# Editing a minibinder against exodeoxyribonuclease 7 small subunit

The target is exodeoxyribonuclease 7 small subunit: MTELTYEQALEKLDQKLRELEEGRLSLEDSLKAVDEARAYLKVCQDRLEAAQARIEVRGEPAAPVAAESEAPF

The starting binder: SSEEKEIEKIAKIYLLGNAIDFIEENRDKLSPKEIKEEIKEAKKLIKKFVKLSLKAGLSPKTVFKLAKTSLKNLPTAKKVIKELEKLA

Computed backbone of the complex, before any changes:
Amino acid sequence: MTELTYEQALEKLDQKLRELEEGRLSLEDSLKAVDEARAYLKVCQDRLEAAQARIEVRGEPAAPVAAESEAPF
Amino acid sequence: SSEEKEIEKIAKIYLLGNAIDFIEENRDKLSPKEIKEEIKEAKKLIKKFVKLSLKAGLSPKTVFKLAKTSLKNLPTAKKVIKELEKLA
Repeated sequence: MTELTYEQALEKLDQKLRELEEGRLSLEDSLKAVDEARAYLKVCQDRLEAAQARIEVRGEPAAPVAAESEAPF
Repeated sequence: SSEEKEIEKIAKIYLLGNAIDFIEENRDKLSPKEIKEEIKEAKKLIKKFVKLSLKAGLSPKTVFKLAKTSLKNLPTAKKVIKELEKLA
């Protein structure tokens, strides 16, 4: 399986969303397209979070320090 | 701008994730038309969030932190957008 780049996963996600927005899919095909969109979103999210983890190691902590007690960061 | 594009990507990932979660949780209750409308609404929320985040002067780093902690579901996402309107 070829590894998807962040940009390639975003493009494939956009294609699935267009299929859903056209409204020509059966329920079964709509849910299948949603499942595929989820898979592409996971790739995008994993890559985004990995890039941000590297920035956090080199940069300052989360901006909303005052909210630390209400939301664990 | 590159910051605008980065904020848009972050918003897309998390707000579409919320919509997909909702669809998956309610798959027995939703028609194809309702699924289509959920995707369209998510896209509207993405545009609104990006616009308000830029107006409030949020950096992509701050947007990412906010999205990760506060855009976990549709009700929370709508609440966050209301708070951004107050800042803008």

Every structure and outcome here is computed rather than measured, with each effect judged by comparing predicted interfaces.

## Asp24, Tyr35 and Pro36

Q: What happens when the binder gets aspartate in place of Glu24, tyrosine in place of Ile35 and proline in place of Lys36? Glu24 pairs with target Arg38, Ile35 only grazes the target, and Lys36 hydrogen-bonds to the backbone of target Glu21.

A: Predicted affinity decreases, so the starting design remains the parent. Asp24 keeps the salt bridge and Tyr35 meets target Ser30, Leu31 and Val34, but Pro36 loses the hydrogen bond. Proline may also strain the binder's second helix.

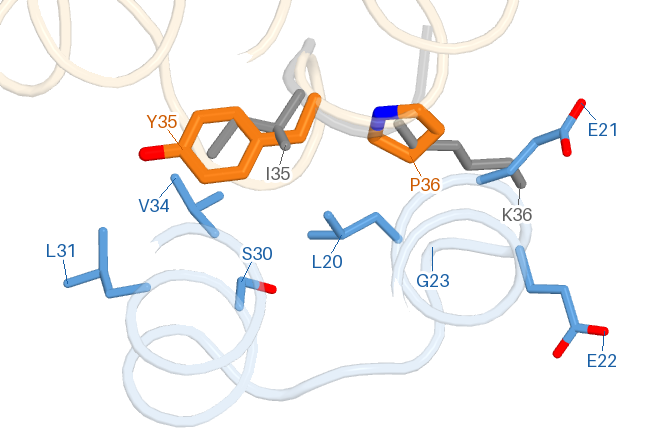
Tyrosine in place of Ile35 and proline in place of Lys36, with old side chains gray, new ones orange, and target residues including Glu21 and Leu31 blue. Only one of the repeated predictions is pictured each time, with dashes for its possible hydrogen bonds; a bond that most other predictions lack is treated as absent in the text.

## Val13, Asn21 and Leu23

Q: What about valine in place of Ile13, asparagine in place of Asp21 and leucine in place of Ile23? Ile13 nestles among target Tyr6, Leu41, Cys44, Gln45 and Leu48, Asp21 pairs with target Arg38, and Ile23 touches target Val34.

A: Predicted affinity is essentially unchanged, and the parent stays. Val13 no longer reaches target Tyr6, Asn21 loses the salt bridge, and Leu23 preserves its contact. Neither loss appears critical here.

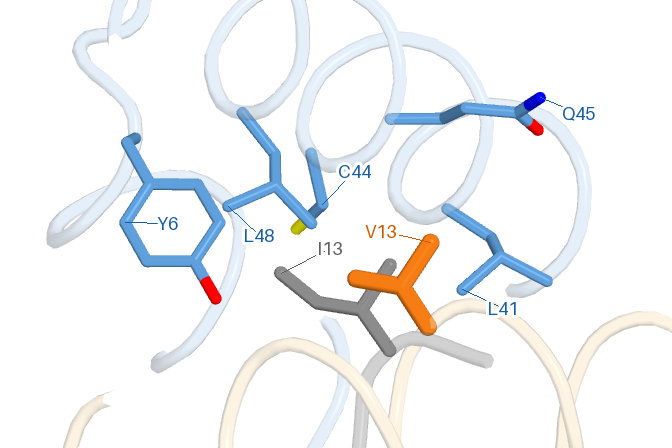
Valine in place of Ile13, beside target Tyr6, Leu41 and Leu48.

## Arg9, Gln24 and Arg38

Q: How does the binder fare with arginine in place of Lys9, glutamine in place of Glu24 and arginine in place of Glu38? Lys9 contacts target Tyr6, Glu7 and Leu10. Glu24 pairs with target Arg38 but sits near target Asp35, while binder Glu38 has no steady partner.

A: Predicted affinity increases, and this mutant becomes the parent. Arg9 keeps lysine's contacts, Gln24 hydrogen-bonds to target Asp35, and the binder's Arg38 stays unengaged. Relief of charge repulsion may help, though no edit is tested alone.

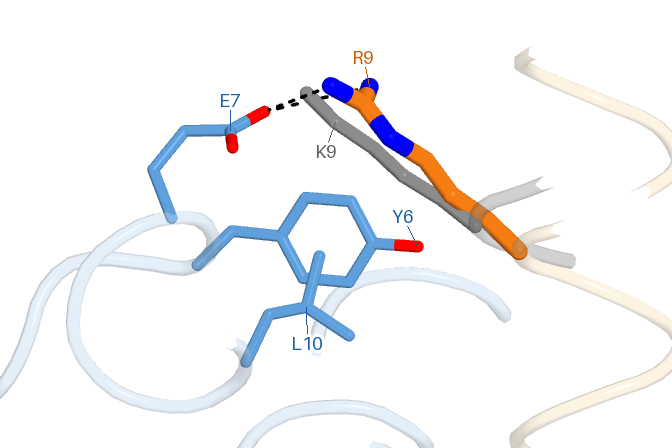
Arginine in place of Lys9, beside target Tyr6, Glu7 and Leu10.

## Gln6, His30 and Asn64

Q: What follows from glutamine in place of Glu6, histidine in place of Leu30 and asparagine in place of Phe64? Glu6 and Leu30 only brush the target, whereas Phe64 rests against target Leu48, Glu49 and Gln52.

A: The combination is computed to be unfavorable. Asn64 merely grazes target Gln52, the other new residues make little contact, and binder Tyr14 loses its hydrogen bond to target Glu49. Losing the ring's packing is a likely cause.

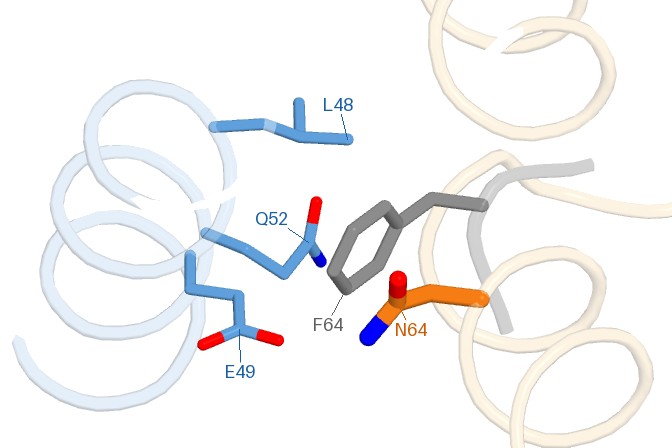
Asparagine in place of Phe64, near target Leu48, Glu49 and Gln52.

## Tyr6, Asp30 and Ser64

Q: And tyrosine in place of Glu6, aspartate in place of Leu30 and serine in place of Phe64? Again, Glu6 skims target Gln52, Leu30 skims target Leu27, and Phe64 covers the patch around target Leu48.

A: Predicted affinity decreases. Tyr6 reaches target Leu48 and Phe73, both Tyr6 and Ser64 hydrogen-bond to target Gln52, and Asp30 stays peripheral. These gains apparently cannot replace a large nonpolar side chain at position 64.

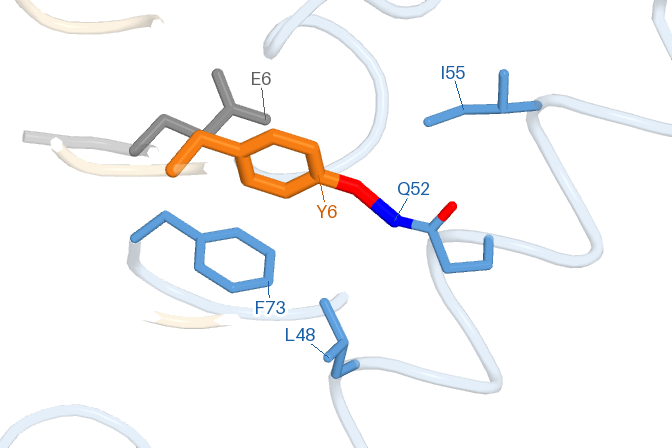
Tyrosine in place of Glu6, with target Leu48, Gln52 and Phe73.

## Glu12, Ile16 and Val20

Q: What comes of glutamate in place of Lys12, isoleucine in place of Leu16 and valine in place of Ile20? Lys12 pairs with target Asp14, Leu16 touches target Leu17, and Ile20 sits against target Val34, Ala37 and Arg38.

A: Predicted affinity holds about level, so the parent is kept. Glu12 now faces a like charge, while Ile16 and Val20 both reach target Leu41. The added nonpolar contact may offset the lost salt bridge.

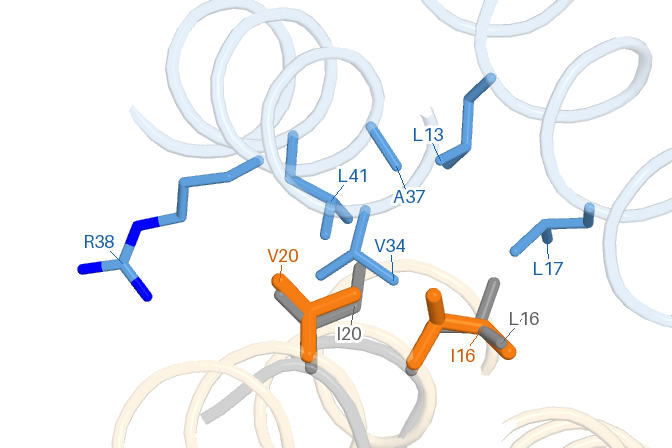
Valine in place of Ile20 and isoleucine in place of Leu16, with target Leu17, Val34 and Leu41.

## Glu20, Tyr23 and His36

Q: What is the effect of glutamate in place of Ile20, tyrosine in place of Ile23 and histidine in place of Lys36? Both isoleucines touch target Val34, and Lys36 contacts target Glu21.

A: Predicted affinity decreases sharply, and the mutant cannot be placed reliably on the target. Burying glutamate's charge in a largely nonpolar patch is a plausible cause, though tyrosine's bulk could contribute.

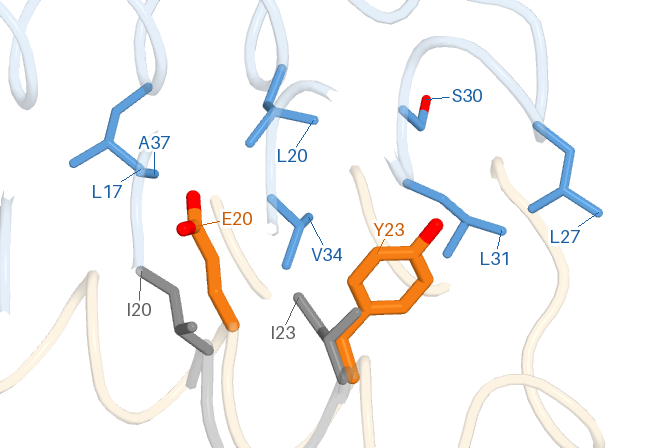
Glutamate in place of Ile20 and tyrosine in place of Ile23, with target Leu31, Val34 and Ala37.

## Ile16, Ala17 and Ala32

Q: What about isoleucine in place of Leu16, alanine in place of Gly17 and alanine in place of Pro32? Leu16 touches target Leu17, the backbone of Gly17 hydrogen-bonds to target Arg38, and Pro32 leans on target Leu27.

A: This mutant is computed to be favorable and becomes the parent. Ile16 and Ala32 keep the same partners, Ala17 meets target Leu41, and binder Ile35 gains target Ser30. Alanine may steady the first helix better than glycine while filling a small gap, but the edits share the credit.

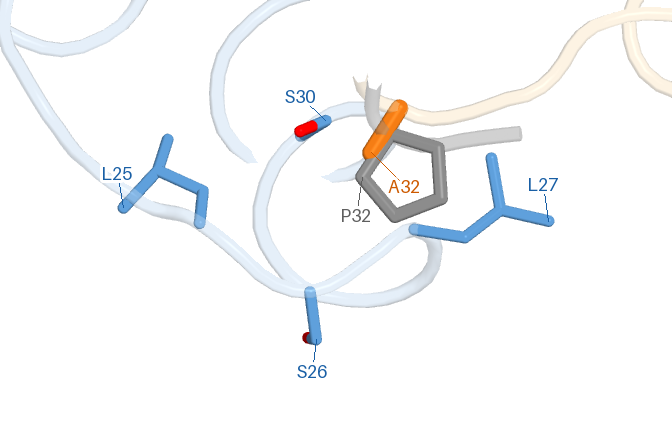
Alanine in place of Pro32, near target Leu27 and Ser30.

## Pro32, Ser61 and Tyr64

Q: How does the new parent respond to proline in place of Ala32, serine in place of Lys61 and tyrosine in place of Phe64? Ala32 touches target Leu27, Lys61 pairs with target Glu60, and Phe64 covers target Leu48, Glu49 and Gln52.

A: Predicted affinity barely moves, and the edits are dropped. Pro32 keeps its contact, Ser61 loses the salt bridge, and Tyr64 still covers target Leu48 and Gln52. Another aromatic ring seems acceptable here.

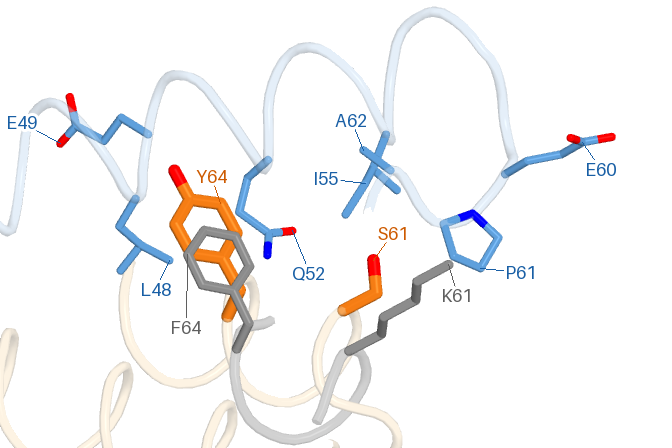
Tyrosine in place of Phe64 and serine in place of Lys61, with target Leu48, Gln52 and Glu60.

## Val9, Lys20 and Asp24

Q: What happens with valine in place of Arg9, lysine in place of Ile20 and aspartate in place of Gln24? Arg9 pairs with target Glu7, Ile20 occupies the patch around target Val34, and Gln24 hydrogen-bonds to target Asp35 and Arg38.

A: The set is computed to be strongly unfavorable, leaving no trustworthy bound arrangement. Lys20 would bring positive charge into a nonpolar site beside target Arg38, which may explain much of the loss.

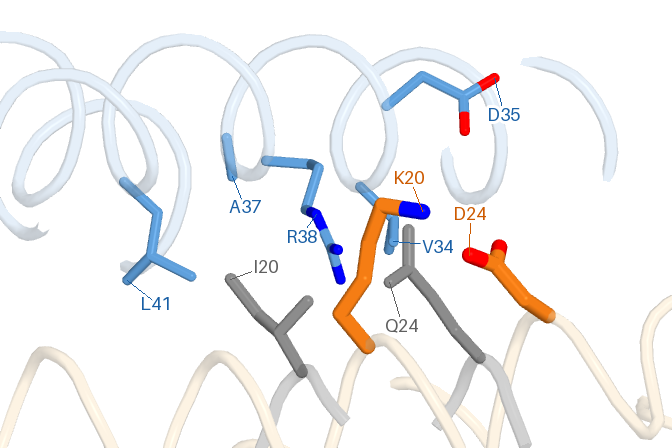
Lysine in place of Ile20 and aspartate in place of Gln24, with target Val34, Asp35 and Arg38.

## Glu24, Asp34, Met45 and Ser61

Q: What follows from glutamate in place of Gln24, aspartate in place of Glu34, methionine in place of Leu45 and serine in place of Lys61? Gln24 contacts target Val34, Asp35 and Arg38, Lys61 pairs with target Glu60, and the others lack steady partners.

A: Predicted affinity increases, making this the parent. Glu24 regains its salt bridge to target Arg38, still near the like charge of Asp35, and the other new residues make no lasting contact. Since an earlier gain included the reverse edit at position 24, the contacts do not explain this one.

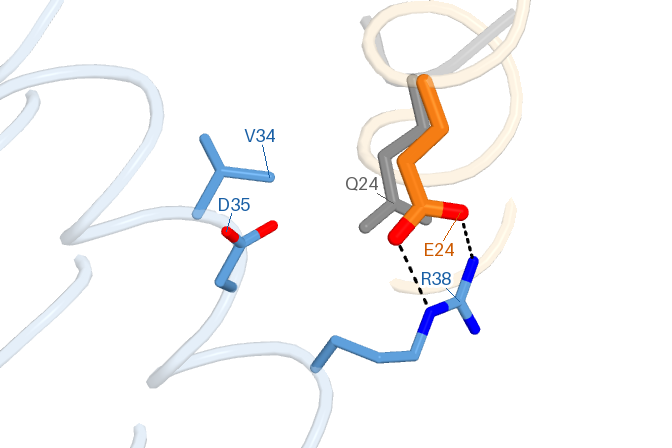
Glutamate in place of Gln24, beside target Val34, Asp35 and Arg38.

## His12, Gln20 and Glu64

Q: What about histidine in place of Lys12, glutamine in place of Ile20 and glutamate in place of Phe64? The old residues' partners include target Asp14, Val34 and Leu48, respectively.

A: Predicted affinity decreases steeply, and the new contacts are too uncertain to read. Both nonpolar anchors turn polar, which probably weakens packing, and Glu64 could also repel target Glu49.

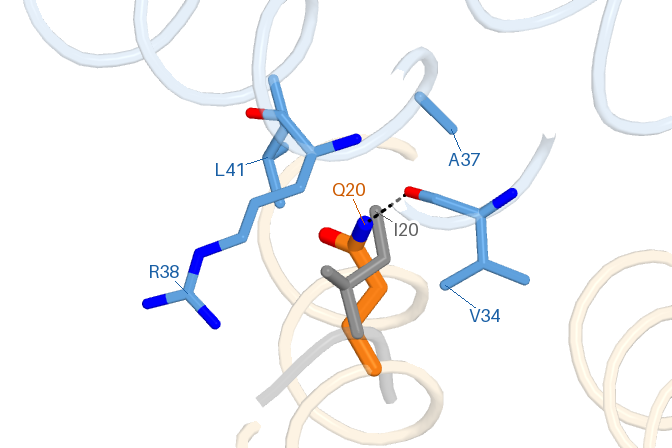
Glutamine in place of Ile20, with target Val34, Ala37, Arg38 and Leu41.

## Asp20, Leu39, Glu43 and Arg64

Q: What comes of aspartate in place of Ile20, leucine in place of Ile39, glutamate in place of Lys43 and arginine in place of Phe64? Ile20 touches target Val34, Ile39 meets target Leu17 and Leu20, Lys43 pairs with target Glu21, and Phe64 covers target Leu48.

A: This mutant is computed to be highly unfavorable, and no dependable complex emerges. Likely reasons are charges at both nonpolar anchors and repulsion between binder Glu43 and target Glu21.

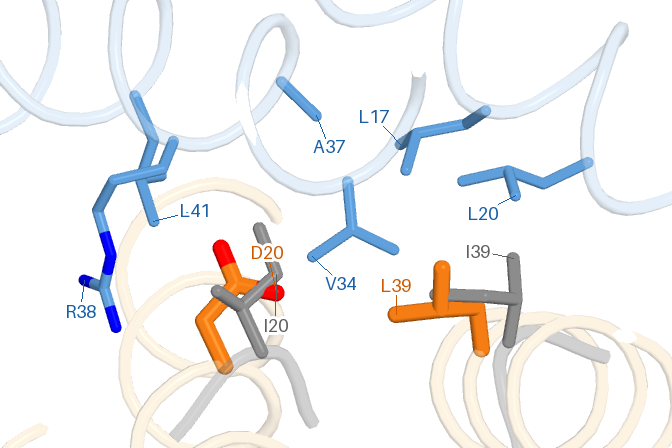
Aspartate in place of Ile20 and leucine in place of Ile39, overlaid on the parent's pose beside target Leu17, Leu20 and Val34.

## Phe15, Asn21 and Ala70

Q: What is the effect of phenylalanine in place of Leu15, asparagine in place of Asp21 and alanine in place of Ser70? Only Asp21 has a steady partner, target Arg38.

A: There is little change in predicted affinity, and the parent stands. Asn21 hydrogen-bonds to that arginine, binder Glu24 loses its salt bridge to it, and Phe15 and Ala70 stay unengaged. Renewed contact between binder Ala17 and target Leu41 may compensate.

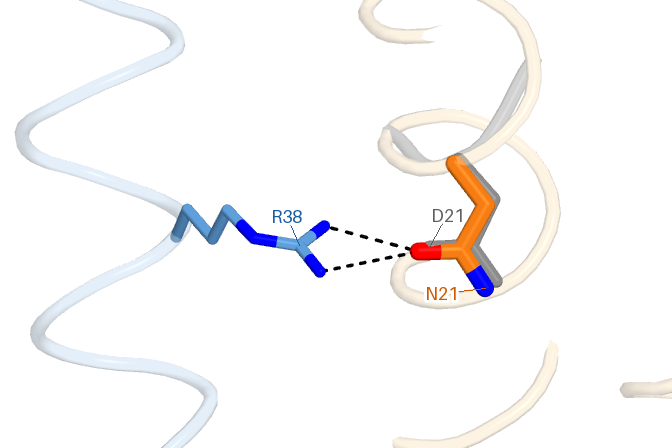
Asparagine in place of Asp21, beside target Arg38.

## Val13, Leu16, Asp41 and Tyr64

Q: How does the binder fare with valine in place of Ile13, leucine in place of Ile16, aspartate in place of Glu41 and tyrosine in place of Phe64? Ile13 fills the pocket lined by target Tyr6 and Leu48, Ile16 touches target Leu17, Glu41 has no steady partner, and Phe64 covers target Leu48, Glu49 and Gln52.

A: Predicted affinity decreases. Val13 loses target Tyr6 and Tyr64 loses target Glu49, although Leu16 adds target Leu13 and Leu41. Val13 and Tyr64 each appear in a neutral mutant above, so small packing losses may be adding up.

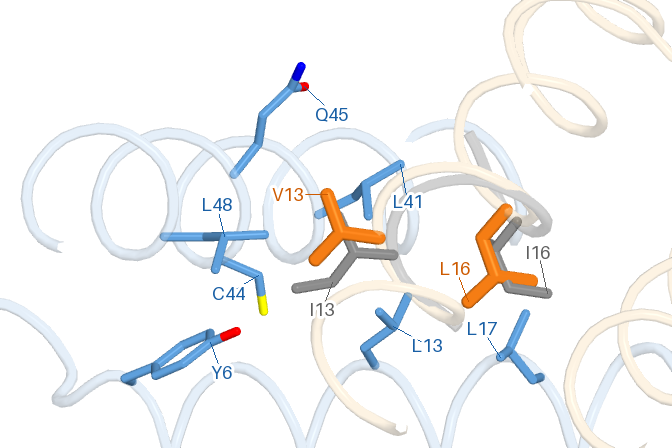
Valine in place of Ile13 and leucine in place of Ile16, with target Tyr6, Leu17 and Leu41.

## His6, Lys16 and Tyr24

Q: What happens with histidine in place of Glu6, lysine in place of Ile16 and tyrosine in place of Glu24? Glu6 has no steady partner, Ile16 touches target Leu17, and Glu24 pairs with target Arg38.

A: Predicted affinity stays about the same, and the parent is retained. His6 hydrogen-bonds to target Gln52, Tyr24 lies against target Arg38, and Lys16 keeps target Leu17 while pairing with Asp14. Binder Arg9 and Ile10 lose contacts, perhaps cancelling the gains.

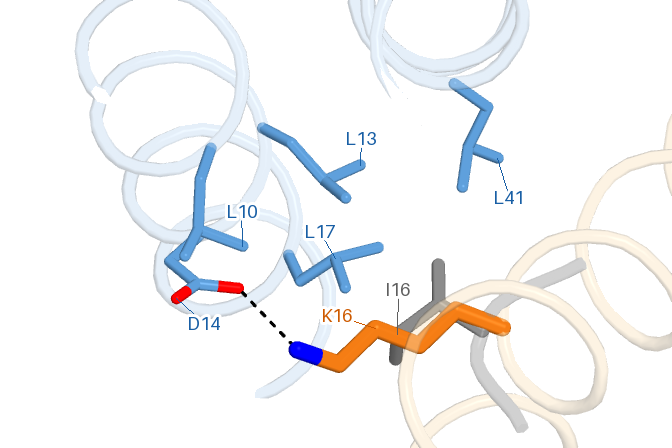
Lysine in place of Ile16, near target Asp14 and Leu17.

## Gly17, Tyr20, Met24 and Val64

Q: What about glycine in place of Ala17, tyrosine in place of Ile20, methionine in place of Glu24 and valine in place of Phe64? Ala17 now only skims the target, Ile20 and Glu24 both contact target Arg38, and Phe64 covers target Leu48.

A: The edits are computed to be unfavorable. Tyr20 adds target Leu20 and Leu41, Met24 lies along target Val34, Asp35 and Arg38, and Val64 keeps phenylalanine's partners. The binder's second helix loses contacts, suggesting that bulky tyrosine may displace it, while glycine may loosen the first.

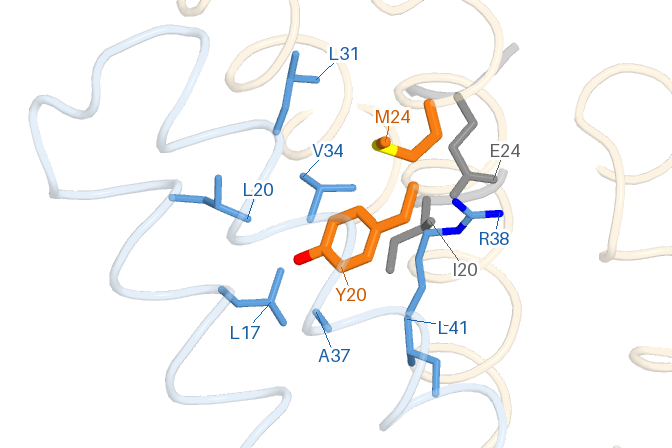
Tyrosine in place of Ile20 and methionine in place of Glu24, with target Leu20, Val34 and Arg38.

## Arg14, Phe31, Thr35 and Phe39

Q: What follows from arginine in place of Tyr14, phenylalanine in place of Ser31, threonine in place of Ile35 and phenylalanine in place of Ile39? Tyr14 hydrogen-bonds to target Glu49, Ser31 brushes target Leu27, Ile35 touches target Ser30 and Leu31, and Ile39 meets target Leu17 and Leu20.

A: Predicted affinity decreases greatly, leaving the binder's placement uncertain. Phe39 may crowd the target's leucines while Thr35 offers less nonpolar surface, though the effects cannot be separated.

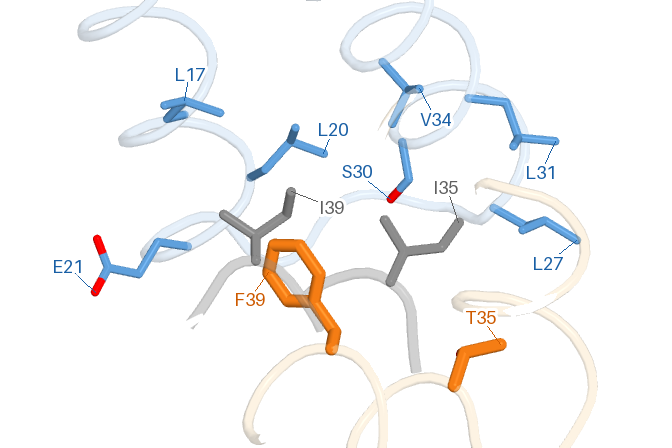
Phenylalanine in place of Ile39 and threonine in place of Ile35, overlaid on the parent's pose near target Leu17, Leu20 and Leu31.

## Leu10, Gln13, Leu23 and Ile31

Q: What comes of leucine in place of Ile10, glutamine in place of Ile13, leucine in place of Ile23 and isoleucine in place of Ser31? Ile10 touches target Leu48, Ile13 fills the neighboring pocket, Ile23 meets target Val34, and Ser31 grazes target Leu27.

A: The mutant is computed to be very unfavorable, with no reliable binding geometry. Polar glutamine in a mostly hydrophobic pocket is the likeliest cause, since mutants with valine there fare better.

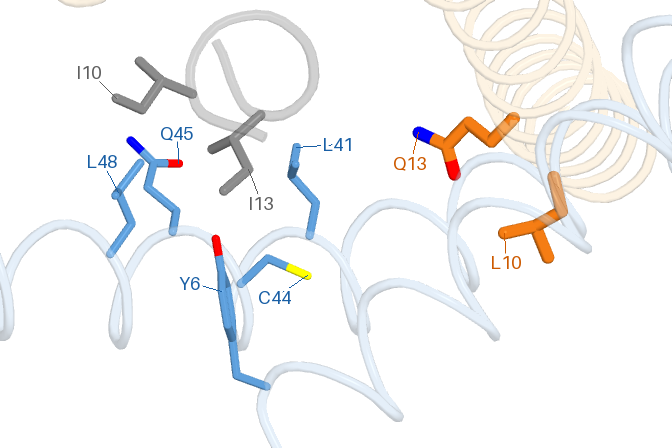
Glutamine in place of Ile13 and leucine in place of Ile10, overlaid on the parent's pose beside target Tyr6, Leu41 and Leu48.

## The edits carried forward

The best design overall is the parent formed by the Glu24, Asp34, Met45 and Ser61 mutant: SSEEKEIERIAKIYLIANAIDFIEENRDKLSAKDIKERIKEAKKMIKKFVKLSLKAGLSPSTVFKLAKTSLKNLPTAKKVIKELEKLA

It differs from the start by Arg9, Ile16, Ala17, Ala32, Asp34, Arg38, Met45 and Ser61, and with these its predicted affinity increases greatly.

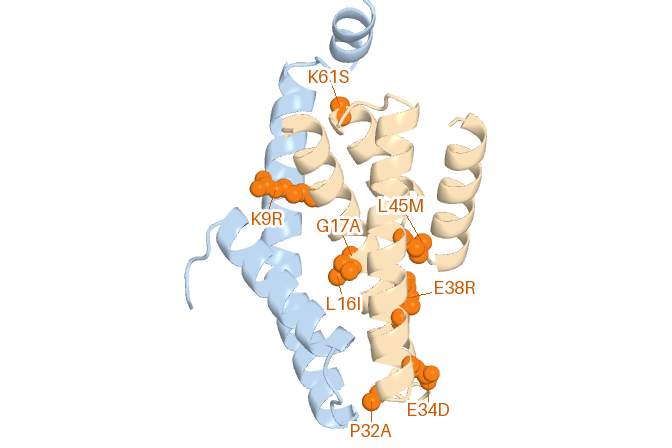
The final complex, with the target pale blue, the binder pale orange and side chains that differ from the start as orange spheres.

## What this target wants from a binder

The predictions favor a well-fitted nonpolar core. Binder Ile13 fills the pocket formed by target Tyr6, Leu41, Cys44, Gln45 and Leu48, and Ile20 sits against target Val34, Ala37 and Arg38. Binder Ile10, Ile16, Ile23, Ile35 and Ile39 extend that surface, and an aromatic ring at position 64, preferably phenylalanine, covers target Leu48 and Gln52.

Around the core, the favored design matches charges: binder Arg9, Lys12 and Lys43 face target Glu7, Asp14 and Glu21, while binder Asp21 and Glu24 face target Arg38. These pairs seem more negotiable, as several vanish in mutants with unchanged predicted affinity.

The predictions argue against polar or charged residues at binder positions 13, 20 and 64, and more tentatively against bulky rings at 20 or 39 and proline at 36. Because every mutant combines edits, these preferences are inferences, with the best support for a medium-sized, branched, nonpolar side chain at position 20.